An exposed protein strand poses a double chemical problem: its backbone needs hydrogen-bond partners, while the nonpolar side chains around it need cover from water. The site on ribonuclease UK114 from Neoptera offers such a strand, bordered by loops and a helix.

The target sequence is: MLFTKYTNIYQAVLVNHTLYLSGILGVDVKTEKLAIGGAVAEARQALINMGHILKEAGSDYDKVIKTTIFLQDINNFTGVNEVYKEFFKENYPARSTFQVGKLPMGAQFEIEAIAVAGELETI

The starting minibinder, 91 residues long, is: SSFKEVIRMFLAHFLKMARAALSLLKHTPVENVLLLFGGVRIRVKKIVEGGKTRYIVVVKDPKGEVKKELNSPEELDKYMDEVFEEKFGNQ

Predicted structure:
Amino acid sequence: MLFTKYTNIYQAVLVNHTLYLSGILGVDVKTEKLAIGGAVAEARQALINMGHILKEAGSDYDKVIKTTIFLQDINNFTGVNEVYKEFFKENYPARSTFQVGKLPMGAQFEIEAIAVAGELETI
Amino acid sequence: SSFKEVIRMFLAHFLKMARAALSLLKHTPVENVLLLFGGVRIRVKKIVEGGKTRYIVVVKDPKGEVKKELNSPEELDKYMDEVFEEKFGNQ
Repeated sequence: MLFTKYTNIYQAVLVNHTLYLSGILGVDVKTEKLAIGGAVAEARQALINMGHILKEAGSDYDKVIKTTIFLQDINNFTGVNEVYKEFFKENYPARSTFQVGKLPMGAQFEIEAIAVAGELETI
Repeated sequence: SSFKEVIRMFLAHFLKMARAALSLLKHTPVENVLLLFGGVRIRVKKIVEGGKTRYIVVVKDPKGEVKKELNSPEELDKYMDEVFEEKFGNQ
């Protein structure tokens, strides 16, 4: 059987218990478009998209240990940060934020992450 | 279109990451790899028993799930090439 359409463009690799999420854009895969509303709307959609990948890998937002945020315009940081805080409320990941020249699809926001996934038994 | 170009770029990068993760599985103490792209979920687990190594691959997509047991790194490589071609080769 051939899988000729992507239902999810978000990519992740888990190695043992460490999950590496490649750059996630604020694209709704159903519409194939960036969320309308600029960096803030894109950030919300990207973090929703991240949640789906985290769930598929047996992780969640509170198991994310590192994020890297790429902004087309650093002046959007304050608005993006308010959205970010809606998803990362406890166990705050280490974070880097950078302004970049250009993102895919003309996006204003992109995020990548590292998380712990799978069973974390008490030792 | 711009969306299709992004998908091709992400897929190309994903396949490189996937092969790197499989290399870690084969050549280091890594025992478990999960590869996620485009609604395709591939888990590869290494089991070492009595000095013998085998691999369990579970491939899941919206249409179903297939489990395969492999007894060598060479068998794993051949099967993973087939999986990647089947799931991603006709873009």

All structures and outcomes here are computed predictions, so real binding may differ.

At the start, the binder's first strand pairs through N32, L34 and L36 with target N16, L14 and A12. Its first helix lies against target I9, Q11, V13 and M105. Each design edits the baseline, the best design so far.

What do E31D and G38A do in the loops flanking the binder's first strand? They are predicted to be helpful and enter the baseline. D31 keeps the hydrogen bond to target N16. A38 forms a backbone bond with target N8, where glycine made only glancing contact, and binder F10 gains target Y10. These additions may explain the gain, though neither edit is isolated.

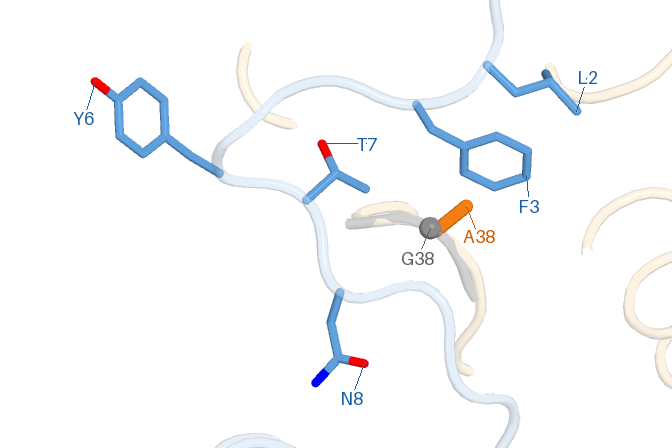
G38A is shown near target T7 and N8, with the old residue gray, the new one orange and target residues blue. Dashes in these pictures mark polar contacts in a single prediction; only those that persist from model to model count as bonds in the text.

How about V6I in the first helix with F37S in the strand? This design is predicted to bind worse. I6 meets target M105 as valine did. S37 hydrogen-bonds to target Q11 but gives up target I9, and binder A38 loses its backbone bond. The new polar contact may not repay the lost packing.

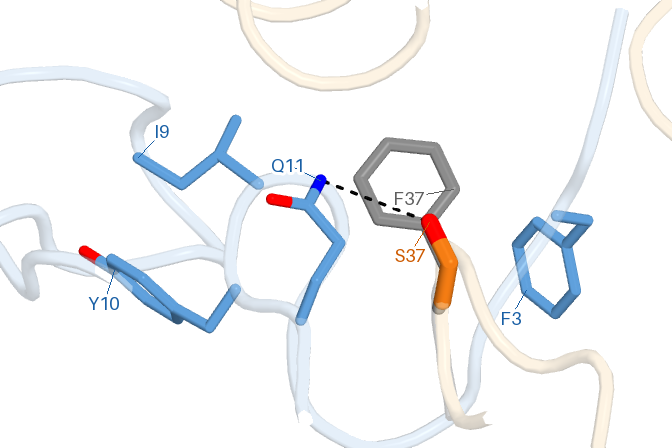
F37S is shown with target I9, Y10 and Q11.

What follows from the helix edits F3L and S23W, plus the reversal A38G? They are expected to give a stronger binder, which becomes the baseline. L3 keeps target I9, E32 and M105 while releasing V27, and W23 makes no lasting contact. The backbone bond from position 38 moves from target N8 to T7, and binder F14 gains target V13. No single edit can be credited.

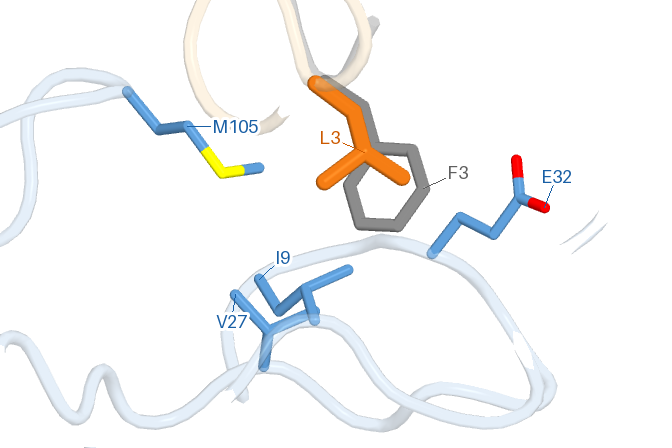
F3L is shown among target I9, V27, E32 and M105.

What if the strand takes N32P and F37S? The pair is predicted to be very harmful. Binder N32's hydrogen bonds to target N16 vanish, as does that of neighboring D31. S37 bonds to target Q11 but leaves target Y6. Both ends of the strand appear loosened.

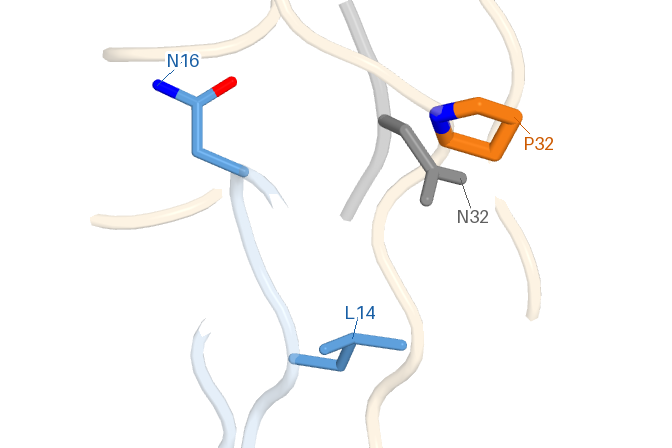
N32P is shown beside target L14 and N16.

How does F37M fare with G89K, near the binder's C-terminus? Predicted binding is worse. M37 retains target Q11 but loses target Y6, while position 89 has no stable contact before or after. The missing aromatic packing is a plausible cause.

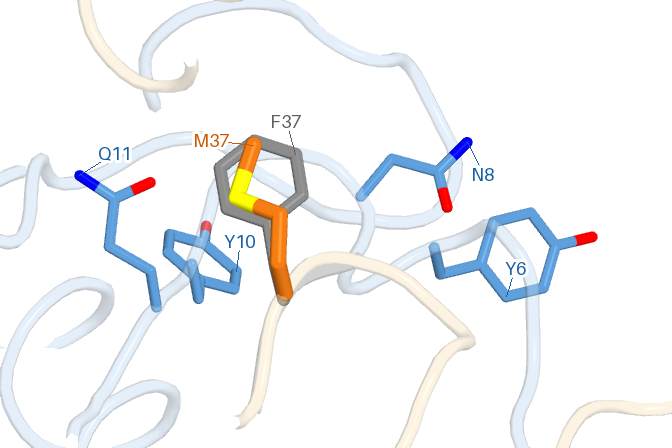
F37M is shown with target Y6 and Q11.

What about R8E in the first helix and V66E in the fourth strand? This design is predicted to bind better and becomes the baseline. Neither position touches the target consistently, before or after. Elsewhere, binder F10 gains target L25, binder G39 bonds to target N8, and binder F14 leaves target Q11. The added negative charge may matter, but the contacts give no direct explanation.

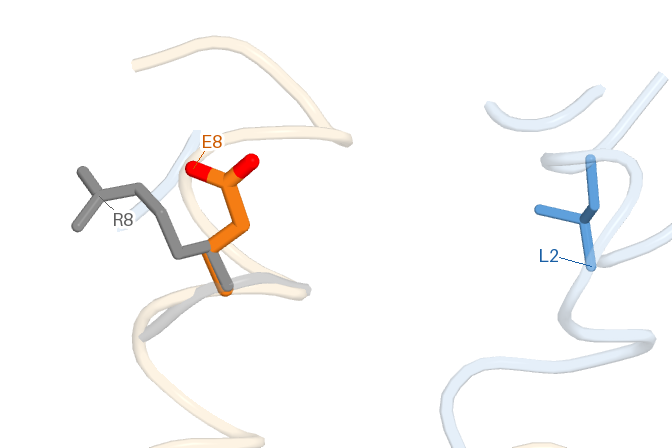
R8E is shown with target L2.

How do the helix edits L3H and M17W combine with L34F in the strand? A much weaker binder is expected. H3 loses leucine's hold on target I9, E32 and M105. W17 only grazes target V13, whereas methionine rested on V13 and Y20. F34 keeps its backbone pairing and adds target E56, so the helix edits look more responsible.

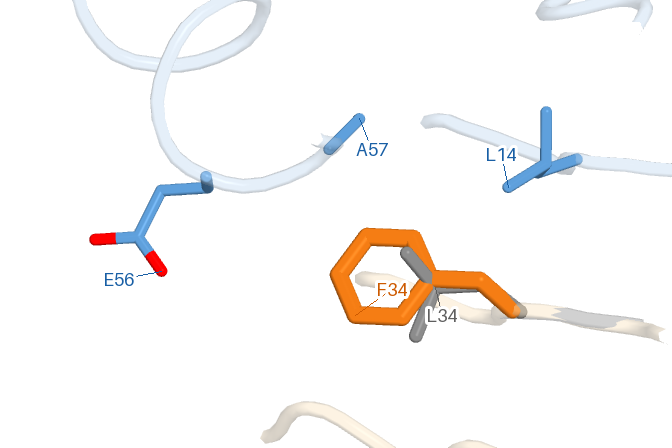
L34F is shown with target L14, E56 and A57.

What happens with L36K in the strand and G39S just beyond it? Binding is predicted to be far worse. K36 still pairs with the backbone of target A12 but loses leucine's packing against A12 and E56. S39 drops the bond to target N8. Backbone pairing alone seems insufficient at position 36.

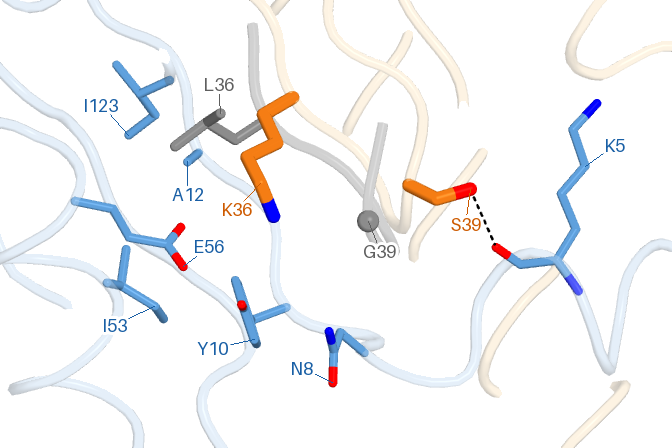
L36K and G39S are shown with target N8, A12 and E56.

What comes of L3K, V33L and G38D together? They are predicted to be strongly harmful. K3 forms a salt bridge with target E32 but abandons I9 and M105. L33, formerly a marginal contact, reaches target V15. D38 leans on target Y6 in place of glycine's backbone bonds to T7 and Y10. The new contacts apparently cannot replace the old.

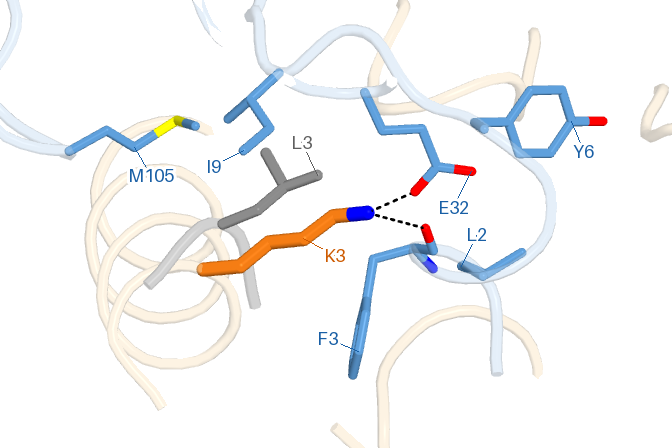
L3K is shown among target I9, E32 and M105.

And L3E with N32Y? This is expected to be a far weaker binder. The pose shifts, and E3 loses leucine's contacts, perhaps because a carboxylate suits neither the nonpolar patch nor target E32. Y32 adds packing against target L14 and L120 and keeps the backbone pairing, but lacks asparagine's side-chain bond to target N16.

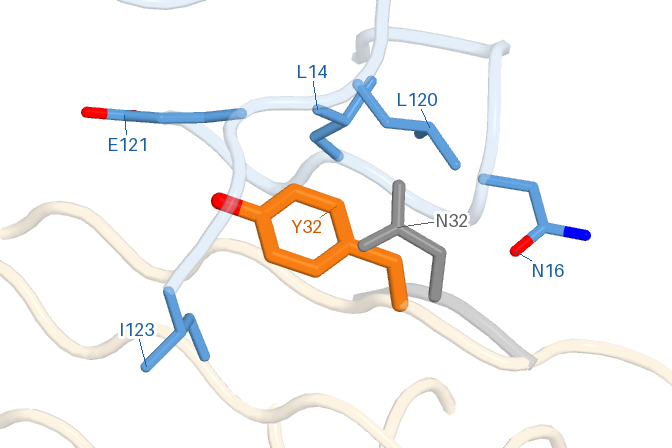
N32Y is shown with target L14, N16 and L120.

What is the effect of F14G, V30L and N32M? The set is predicted to be very harmful. In the baseline, these helix, loop and strand positions cover target V13, V15 and N16. The variant cannot be placed reliably, so its contacts are unknown. Glycine may both remove packing and destabilize the helix.

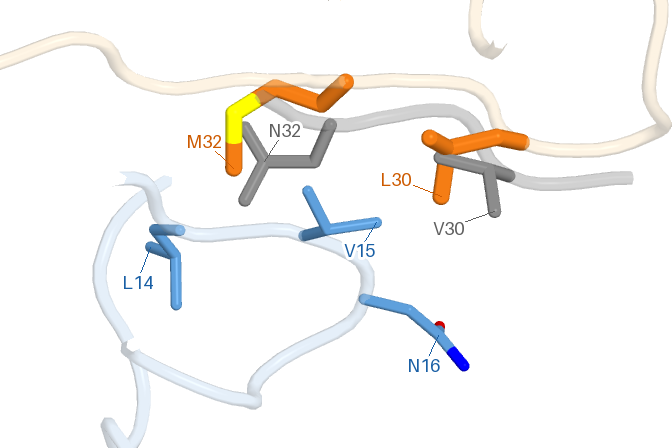
N32M and V30L are shown with target L14, V15 and N16.

How does N32Y fare alongside the helix edit F10L? The design is predicted to bind much worse. Binder F10 spans target I9, Q11, G23 and L25, whereas the smaller leucine only brushes part of that surface. Y32 reaches target L14, L120 and E121 but again lacks the side-chain bond to N16. Either loss could matter.

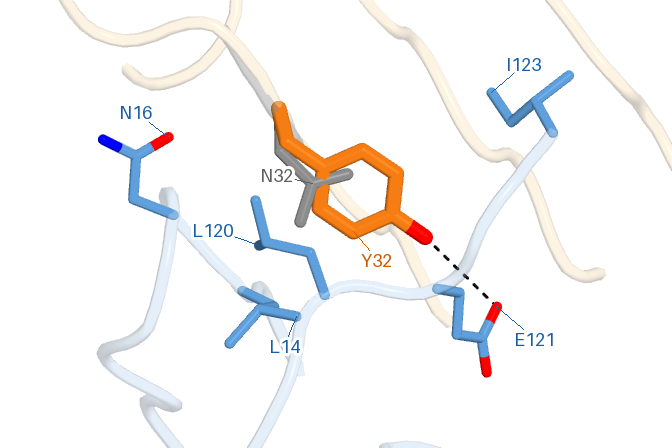
N32Y is shown with target N16, L120 and E121.

What if N32P is paired with K87Y in the second helix? A much weaker binder is predicted. P32 stays against target N16, but proline has neither a backbone NH nor asparagine's amide to donate hydrogen bonds. Y87 bonds to target K5 and Y6, which lysine only skimmed, while binder G38 and G39 lose bonds to target Y10 and N8. Poorer anchoring around the strand may outweigh the gain.

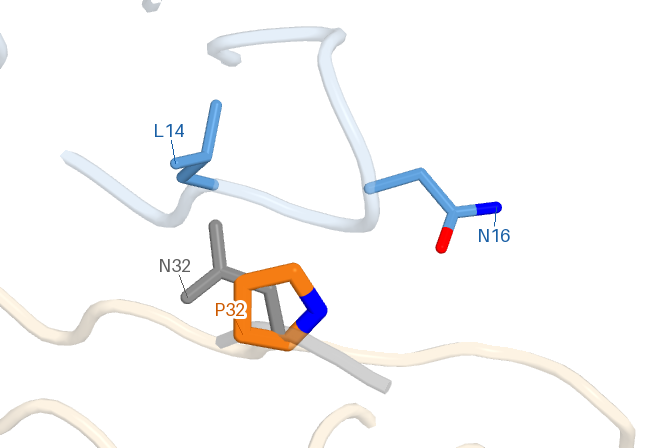
N32P is shown near target L14 and N16.

What do F14W, D31L and L34F bring? Predicted binding is far worse. W14 adds target Q11 and A12, L31 keeps the bond to target N16, and F34 adds target E56. However, binder N32 loses its side-chain bond to target N16, and binder L36 leaves target E56. The added bulk may displace neighbors.

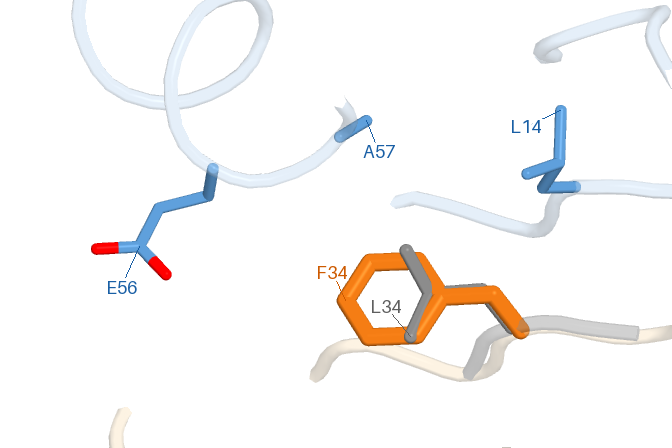
L34F is shown beside target L14, E56 and A57.

How does the strand respond to V33N and F37D? These edits are predicted to be severely harmful. No dependable pose emerges, so new contacts cannot be read. Binder V33 hardly met the target, but F37 lay against target Y6 and Q11, where burying a carboxylate would probably be costly.

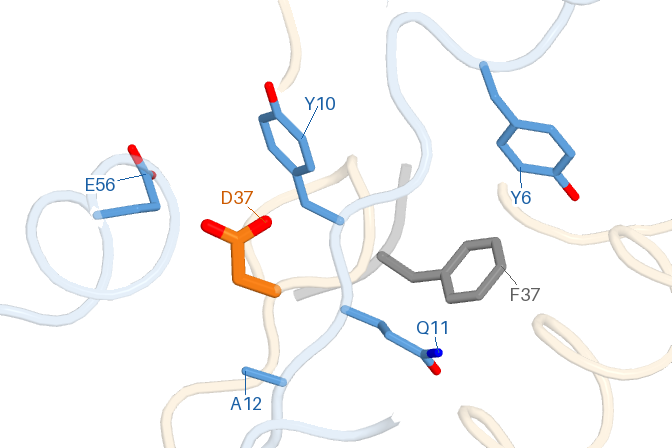
F37D is shown laid onto the earlier design's pose, near target Y6 and Q11.

What about N32V, L34Y and K87V? This design is expected to bind much worse. V32 and Y34 keep their backbone pairing, but V32 cannot make the side-chain bond to target N16, and Y34 loses target A57. Position 87 stays peripheral, so the strand edits are the likelier cause.

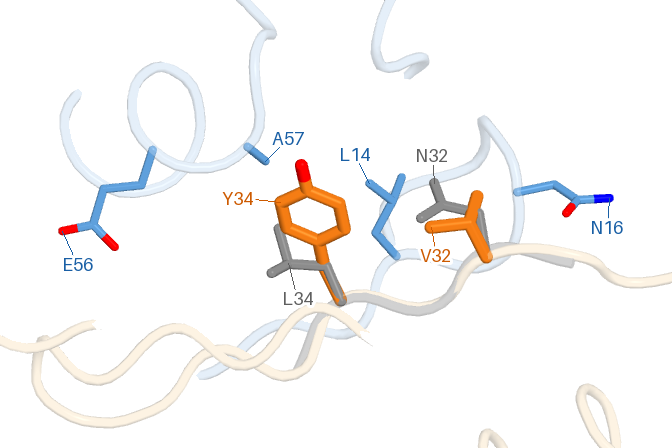
L34Y and N32V are shown with target L14, N16 and A57.

The best design overall carries F3L, R8E, S23W, E31D and V66E, and is predicted to bind far better than the start.

Its sequence is: SSLKEVIEMFLAHFLKMARAALWLLKHTPVDNVLLLFGGVRIRVKKIVEGGKTRYIVVVKDPKGEEKKELNSPEELDKYMDEVFEEKFGNQ

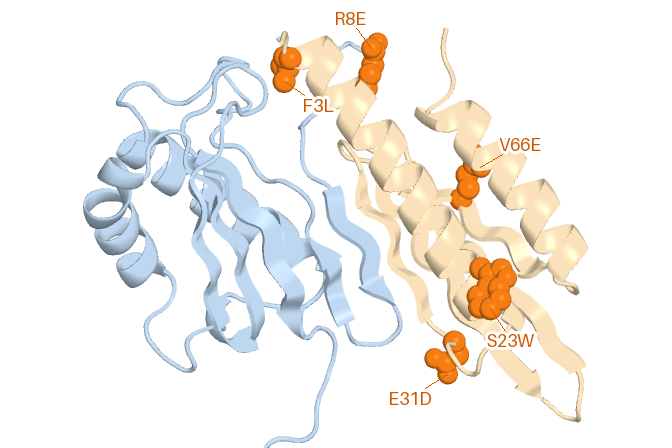
The final complex is shown with the target pale blue, the binder pale orange and side chains that differ from the start as orange spheres.

The predictions favor a binder strand paired with target A12, L14 and N16. Along it, they prefer asparagine at binder position 32 for its side-chain hydrogen bond, leucines at 34 and 36, and phenylalanine at 37 against target Y6 and Q11. Small residues at binder positions 38 and 39 appear to let the backbone bond to the target's N-terminal loop.

On the binder's helix, the predictions favor nonpolar cover: L3 on target I9 and M105, aromatic F10 reaching target L25, and F14 and M17 over target V13. Glutamates are accommodated at binder positions 8 and 66, outside the contact surface.

Because the edits came in groups, each preference is an inference. Together, the predictions favor avoiding polar or charged residues at binder positions 3, 36 and 37, aromatic bulk at 34, and any replacement of N32, even when the change offers a new contact.